Client: The target is a DUF4352 domain-containing protein from Micromonospora, possibly a single domain of it: MRRTTTLALAATALVALGCGAGSTDETSSSADDSAAKSEEKAAKTAKIGQPARDGKFEFTVKSSKCGVAKVGTSMLGDKAQGQFCLVTVNVKNIGKEAQMLDSSSQKAYAADGTEYSSDTEAGLYANEDQSTFFEEINPGNQVTGVFVFDIPKSVKLTKLELHDSMFSGGVTVALS

The starting design is a 64-residue minibinder: DNTELIKVILDLISRIGDDMTDSEVLYKFKQVYKEYGKTEEEKRIIIDYYIEVLKERKLKRRAQ

Modelled complex:
Amino acid sequence: MRRTTTLALAATALVALGCGAGSTDETSSSADDSAAKSEEKAAKTAKIGQPARDGKFEFTVKSSKCGVAKVGTSMLGDKAQGQFCLVTVNVKNIGKEAQMLDSSSQKAYAADGTEYSSDTEAGLYANEDQSTFFEEINPGNQVTGVFVFDIPKSVKLTKLELHDSMFSGGVTVALS
Amino acid sequence: DNTELIKVILDLISRIGDDMTDSEVLYKFKQVYKEYGKTEEEKRIIIDYYIEVLKERKLKRRAQ
């Protein structure tokens, strides 16, 4: 039948492309894979010295030093209400565009779950260059800077939550 | 020569409400820095105003 002209030959069936009709219940498979990936990715908490990613940034916490009473100089500085904890972090841009880090979005937690926000003013004084986190970080480049938390003297921080932006989900880094 | 930059910064400061978070304030200052911070003098002006805003906001929180 030349005239079938085939349209279909496309054939048919070939189109049939895969005859396991019931086997093309693809929806199930896709969903499961997505869920597994999400759960696996959320399962691990990074430690000091280990890279941790949130969005376009890769954070590596280098150190944490608490018990600090003051940052900056006598003329340009800030005094803690309790104590300053200085957290030194390397931030690498793993994205494709230059991007600024939002230093004010960074959080720390005590063992009882109390949340502490970064003290952005103290952070400006604790960094040698006050523009450290104002400048864009180019793709593939990295900077090292200090986040500062003002916490009661009796409190010990147990983890950080580091953010690409104020709207990002964040990534957890254990301090202990 | 910095008159226009200072007008932009003062307009921004006038719009900063007590209900803004420090992240939102920082975001707005970063936008000004990106658009207007072309020279070292302009960058310093923007950062100095930002520091003063943060000091004032911190004092308000400590006073309740």

Where do they meet?

Consultant: The binder's second and third helices lie across a patch of target helices and loops. In the middle, binder Leu26, Lys30, Tyr33, Ile47 and Tyr50 surround target Phe134, with target Met100 and Leu124 close by. Acidic target residues line the edges: Asp78, Asp119 and Glu121 pair with binder Lys58, while Glu135 and Glu136 pair with binder Lys43 and Lys34. Every structure and binding effect here is a prediction and may be mistaken.

Client: What does p.Tyr50Phe, in the third helix, do to the starting design?

Consultant: Computed binding stays about level. Removing the hydroxyl leaves a ring that still rests against target Leu124 and Phe134. Elsewhere, binder Ser23 trades a hydrogen bond to target Ser104 for one to Thr120, which binder Leu26 also reaches. The hydroxyl seems dispensable, but the starting design remains the running best.

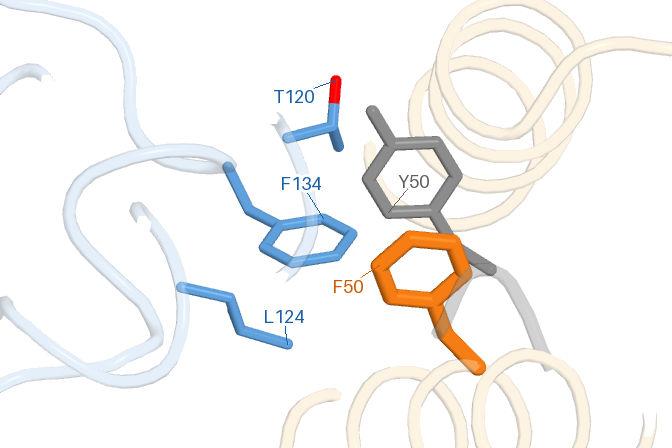
The swap p.Tyr50Phe near target Thr120, Leu124 and Phe134, with the old side chain gray, the new one orange and target residues blue. Throughout, dashed lines are the polar contacts of just the one model drawn; a bond that most other predictions lack is treated as absent in the text.

Client: And next door, p.Ile51Tyr?

Consultant: That is expected to reduce affinity. Binder Ile51 lies against target Leu124, whereas the tyrosine candidate has no dependable placement on the target. A long, rigid ring may not fit where a compact branched side chain does. The swap is dropped.

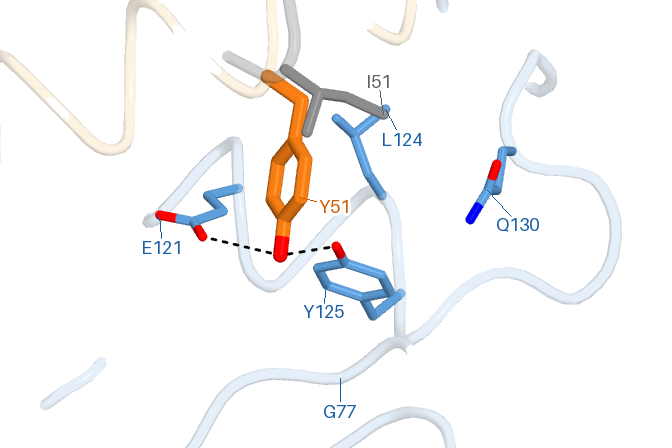
The swap p.Ile51Tyr beside target Glu121, Leu124, Tyr125 and Gln130.

Client: How about p.Lys30Gln, in the second helix?

Consultant: Computed binding goes up sharply. Binder Lys30 sits against target Met100 and Phe134 and hydrogen-bonds to the backbone of Leu101. Glutamine keeps all that and adds a hydrogen bond to the backbone of target Phe133. Its amide can both donate and accept, and it probably spares the cost of burying a charge among oily side chains. Binder Phe29 also reaches target Phe134 and binder Lys34 settles against Glu136, though binder Ile51 leaves Leu124. This candidate becomes the running best.

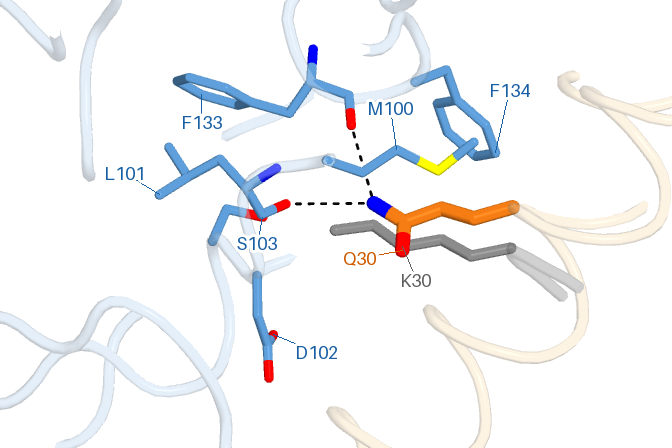
The swap p.Lys30Gln among target Met100, Leu101, Phe133 and Phe134.

Client: What happens with p.Tyr50Phe on that background?

Consultant: Here it is expected to enhance affinity. The ring keeps target Leu124 and Phe134 and now meets Thr120 too, although binder Ser23 loses its hydrogen bonds to target Ser104. A wholly nonpolar ring may sit better here once Gln30 is present, so a swap that is neutral in one design can matter in another. The running best now carries Gln30 and Phe50.

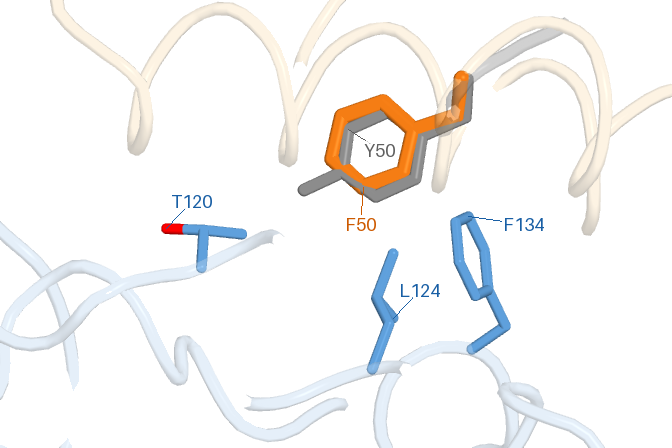
The swap p.Tyr50Phe with target Thr120, Leu124 and Phe134.

Client: Suppose p.Ser23Asn and p.Leu54Tyr go in together?

Consultant: Computed binding goes down steeply. In the running best, binder Ser23 hydrogen-bonds to target Ser105 and touches Met166, while binder Leu54 leans on target Thr120 and Glu121. The candidate yields no reliable complex. Both replacements are larger, so crowding is plausible, but either could be responsible. Neither is kept.

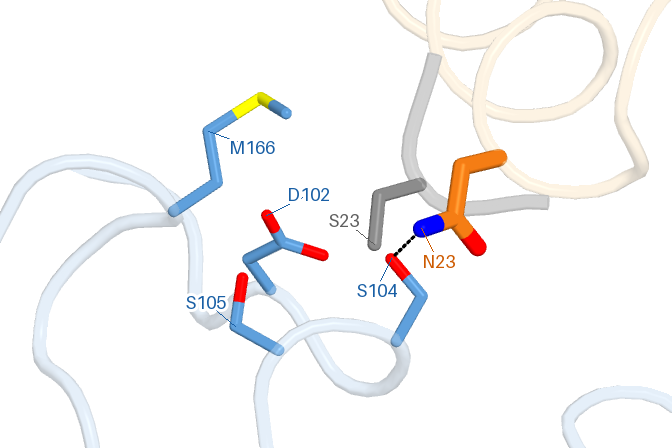
The swap p.Ser23Asn near target Asp102, Ser104, Ser105 and Met166.

Client: What about p.Gln30Val?

Consultant: A large reduction in affinity is expected, and the binder's position becomes uncertain. Valine is short and nonpolar, so it cannot reproduce glutamine's hydrogen bonds to the backbone of target Leu101 and Phe133. Its branching also suits a helix less well. Gln30 stays.

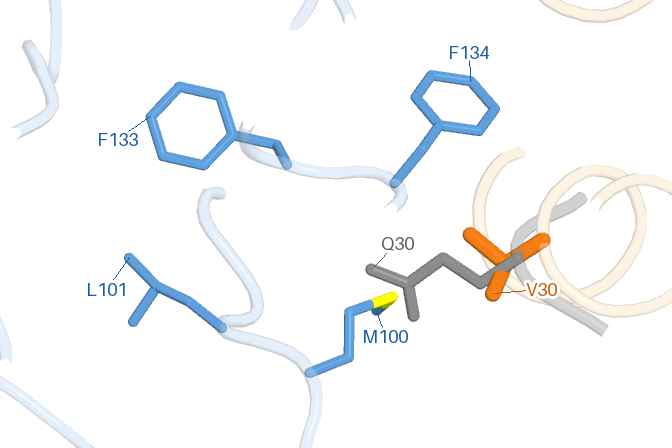
The swap p.Gln30Val facing target Met100, Leu101, Phe133 and Phe134.

Client: How does the pair p.Glu42Ser and p.Leu54Val fare?

Consultant: With these two, computed binding goes up. Binder position 42 has no lasting hold on the target as either residue, and Val54 meets target Thr120 and Glu121 just as leucine does. Binder Asp22 now touches and hydrogen-bonds to target Thr120, and binder Arg62 rests on Gln81, while binder Lys34 leaves Met100. The smaller valine may let the helices settle closer, or removing a negative charge may help near an acidic surface. The two effects cannot be separated, and both swaps join the running best.

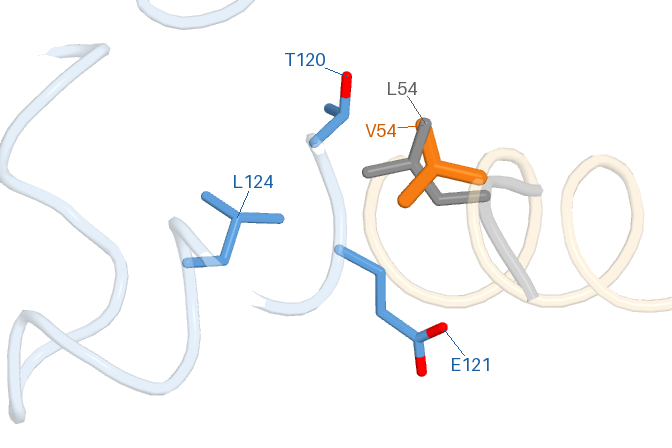
The swap p.Leu54Val beside target Thr120, Glu121 and Leu124.

Client: And p.Leu26Met with p.Lys43Arg?

Consultant: Expected affinity is essentially unchanged. Binder Leu26 touches target Asp102 and Phe134, and methionine keeps Asp102 while exchanging Phe134 for Phe133. Binder Lys43 by now only grazes target Glu135, and arginine finds no steady partner. Both swaps preserve the side chain's general character, which may explain the tolerance. Neither is carried forward.

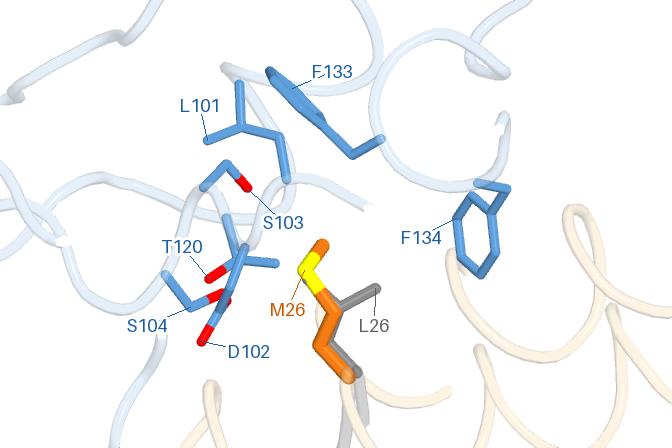
The swap p.Leu26Met among target Asp102, Phe133, Phe134 and their neighbors.

Client: What does p.Val54His do?

Consultant: It sends computed binding down a long way. Histidine keeps target Glu121 but loses Thr120, and binder Asp22 loses Thr120 as well. Binder Arg44 gives up a hydrogen bond to the backbone of target Asp129. New contacts, including a salt bridge from binder Lys43 to target Glu135, do not compensate. A polar ring seems to fit this spot less well than leucine or valine, so Val54 remains.

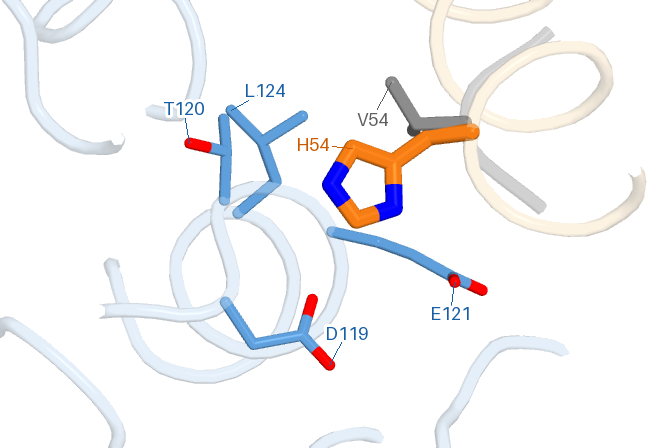
The swap p.Val54His near target Asp119, Thr120, Glu121 and Leu124.

Client: What comes of p.Tyr27Asp plus p.Tyr33Asn?

Consultant: Together they are expected to reduce affinity greatly. Binder Tyr27 rests on target Met166, while binder Tyr33 covers target Phe134 and Glu135 and hydrogen-bonds to the latter. With short polar residues in their place, no convincing bound arrangement emerges. Losing broad aromatic surfaces is a likely cause, though the share of each swap is unknown. Both tyrosines stay.

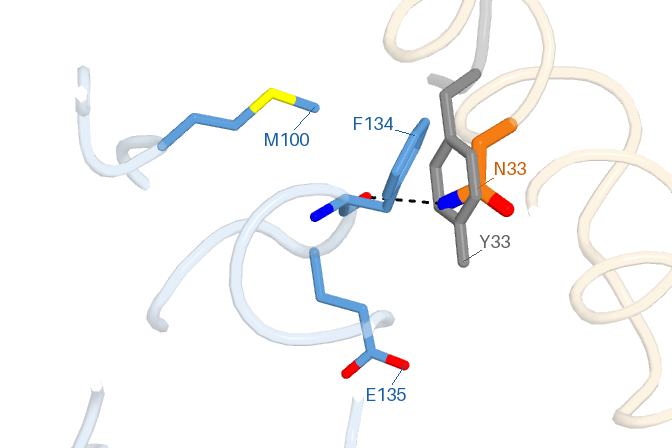
The swap p.Tyr33Asn with target Met100, Phe134 and Glu135.

Client: How about p.Lys58His?

Consultant: Computed binding goes down heavily. Binder Lys58 forms salt bridges with target Asp78, Asp119 and Glu121, and the histidine candidate cannot be placed with confidence. Histidine is shorter and mostly uncharged at neutral pH, so it probably cannot satisfy that acidic cluster. The lysine is retained.

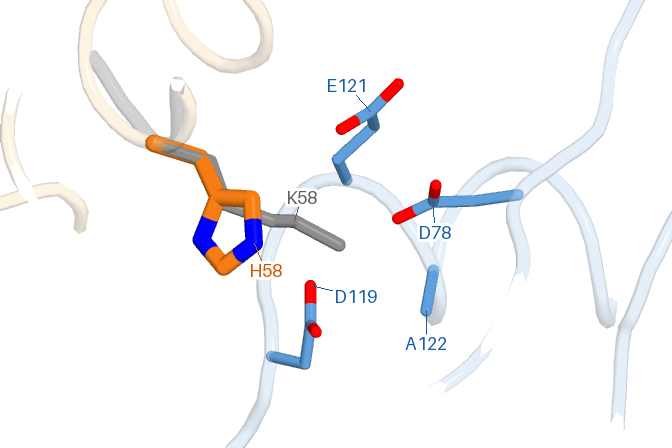
The swap p.Lys58His, laid onto the earlier design's pose, near target Asp78, Asp119 and Glu121.

Client: And p.Gln30Met?

Consultant: Affinity is expected to be much reduced. Methionine is close to glutamine in size and still lies against target Met100 and Phe134, but the hydrogen bonds to the backbone of Leu101 and Phe133 vanish. Binder Tyr27, Arg44 and Ile51 also lose contacts. Taken with lysine and valine, this suggests that filling the space is insufficient and the backbone bonds matter. The running best keeps Gln30.

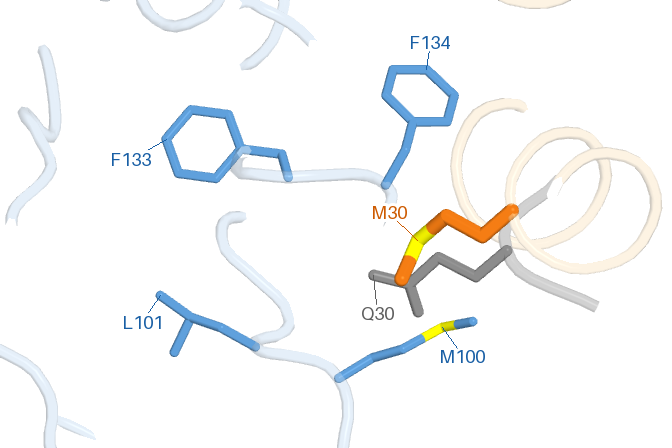
The swap p.Gln30Met among target Met100, Leu101, Phe133 and Phe134.

Client: What about p.Leu26His combined with p.Tyr27Ile?

Consultant: Down goes computed binding, by a wide margin. Binder His26 keeps target Phe134, touches Phe133 and hydrogen-bonds to its backbone, but loses Asp102. Binder Ile27 scarcely reaches target Met166, and the links from binder Asp22 to target Thr120 and binder Arg44 to target Asp129 disappear. Burying a polar ring, losing the tyrosine, or both may outweigh the new hydrogen bond. The pair is set aside.

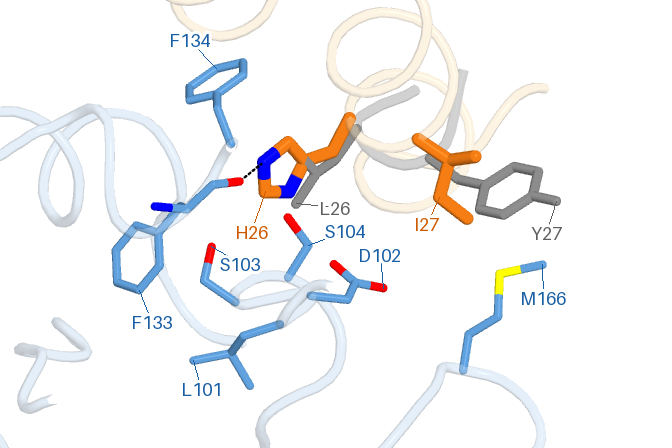
The swaps p.Leu26His and p.Tyr27Ile near target Asp102, Phe133, Phe134 and Met166.

Client: What is the effect of p.Arg44Gln with p.Lys58Phe?

Consultant: This candidate is expected to reduce affinity severely, and it has no trustworthy binding position. Binder Arg44 hydrogen-bonds to target Gln130 and the backbone of Asp129, which the shorter glutamine may not reach. Phenylalanine cannot replace the salt bridges of binder Lys58. The histidine result suggests that losing that lysine could suffice, but this pair does not isolate it. Neither swap is adopted.

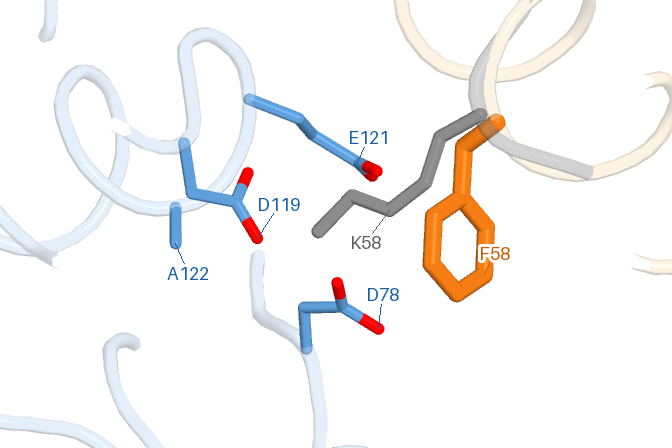
The swap p.Lys58Phe, laid onto the earlier design's pose, beside target Asp78, Asp119 and Glu121.

Client: And p.Arg44Glu alongside p.Lys55Arg?

Consultant: Computed binding goes down. Binder Arg55 keeps the lysine's contact with target Glu121, adding a salt bridge to it and a hydrogen bond to Tyr125. Binder Glu44, however, loses the bonds to target Asp129 and Gln130, and other contacts shuffle, with binder Tyr27 leaving target Met166. Reversing a charge near an aspartate may cost more than Arg55 offers, though neither swap appears alone. The running best stands.

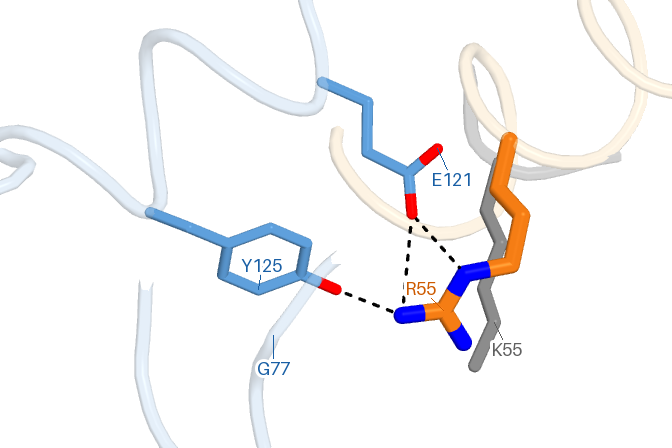
The swap p.Lys55Arg with target Gly77, Glu121 and Tyr125.

Client: What does p.Ser23Ile do?

Consultant: It is expected to reduce affinity drastically. Binder Ser23 hydrogen-bonds to target Asp102 and Ser105 while nestling against Ser104 and Met166. With isoleucine, no credible complex is predicted. The side chain is bulkier and has no hydroxyl, and since the asparagine candidate also fares badly, albeit with another swap, this polar niche may have room only for something small. Ser23 stays.

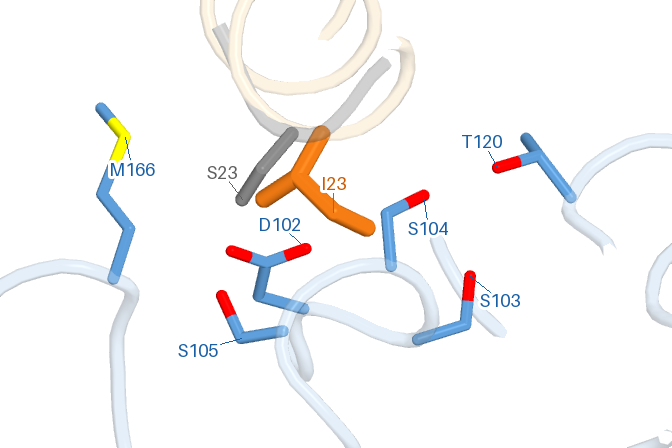
The swap p.Ser23Ile, laid onto the earlier design's pose, near target Asp102, Ser104, Ser105 and Met166.

Client: Which design comes out best overall?

Consultant: The one carrying p.Lys30Gln, p.Glu42Ser, p.Tyr50Phe and p.Leu54Val. Its computed binding is far above that of the start, and its interface is predicted with confidence.

Its sequence is: DNTELIKVILDLISRIGDDMTDSEVLYKFQQVYKEYGKTEESKRIIIDYFIEVVKERKLKRRAQ

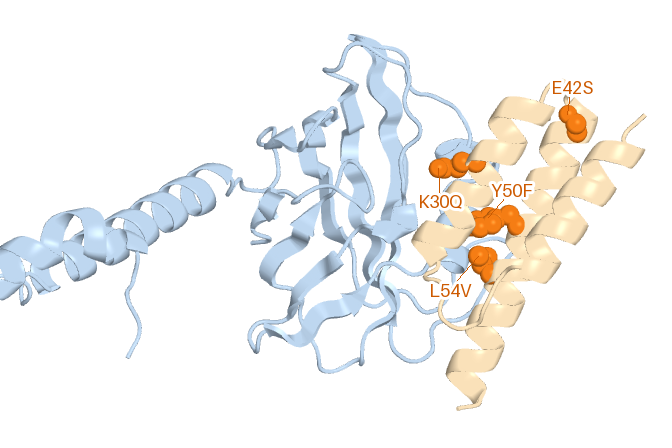
The whole final complex, with the target pale blue, the binder pale orange and side chains that differ from the start as orange spheres.

Client: So what does this target want from a binder?

Consultant: The predictions favor a largely nonpolar collar around target Phe134, made of binder Leu26, Phe29, Tyr33, Ile47 and Phe50. Within it, binder position 30 does best as glutamine, whose amide bonds to the backbone of target Leu101 and Phe133. They also favor compact aliphatic residues at binder positions 51 and 54, a small hydroxyl at 23 beside target Asp102 and Ser105, and a long positive side chain at 58 for target Asp78, Asp119 and Glu121. Binder Tyr27, Tyr33 and Arg44 look worth keeping, although that evidence comes from paired swaps, while position 43 and a methionine at 26 appear to allow some freedom.

The predictions argue against rings at binder positions 51 and 54, extra bulk at 23, nonpolar replacements at 30 and removing the positive charge at 58. A new hydrogen bond or salt bridge is not expected to help if the candidate gives up established contacts to get it.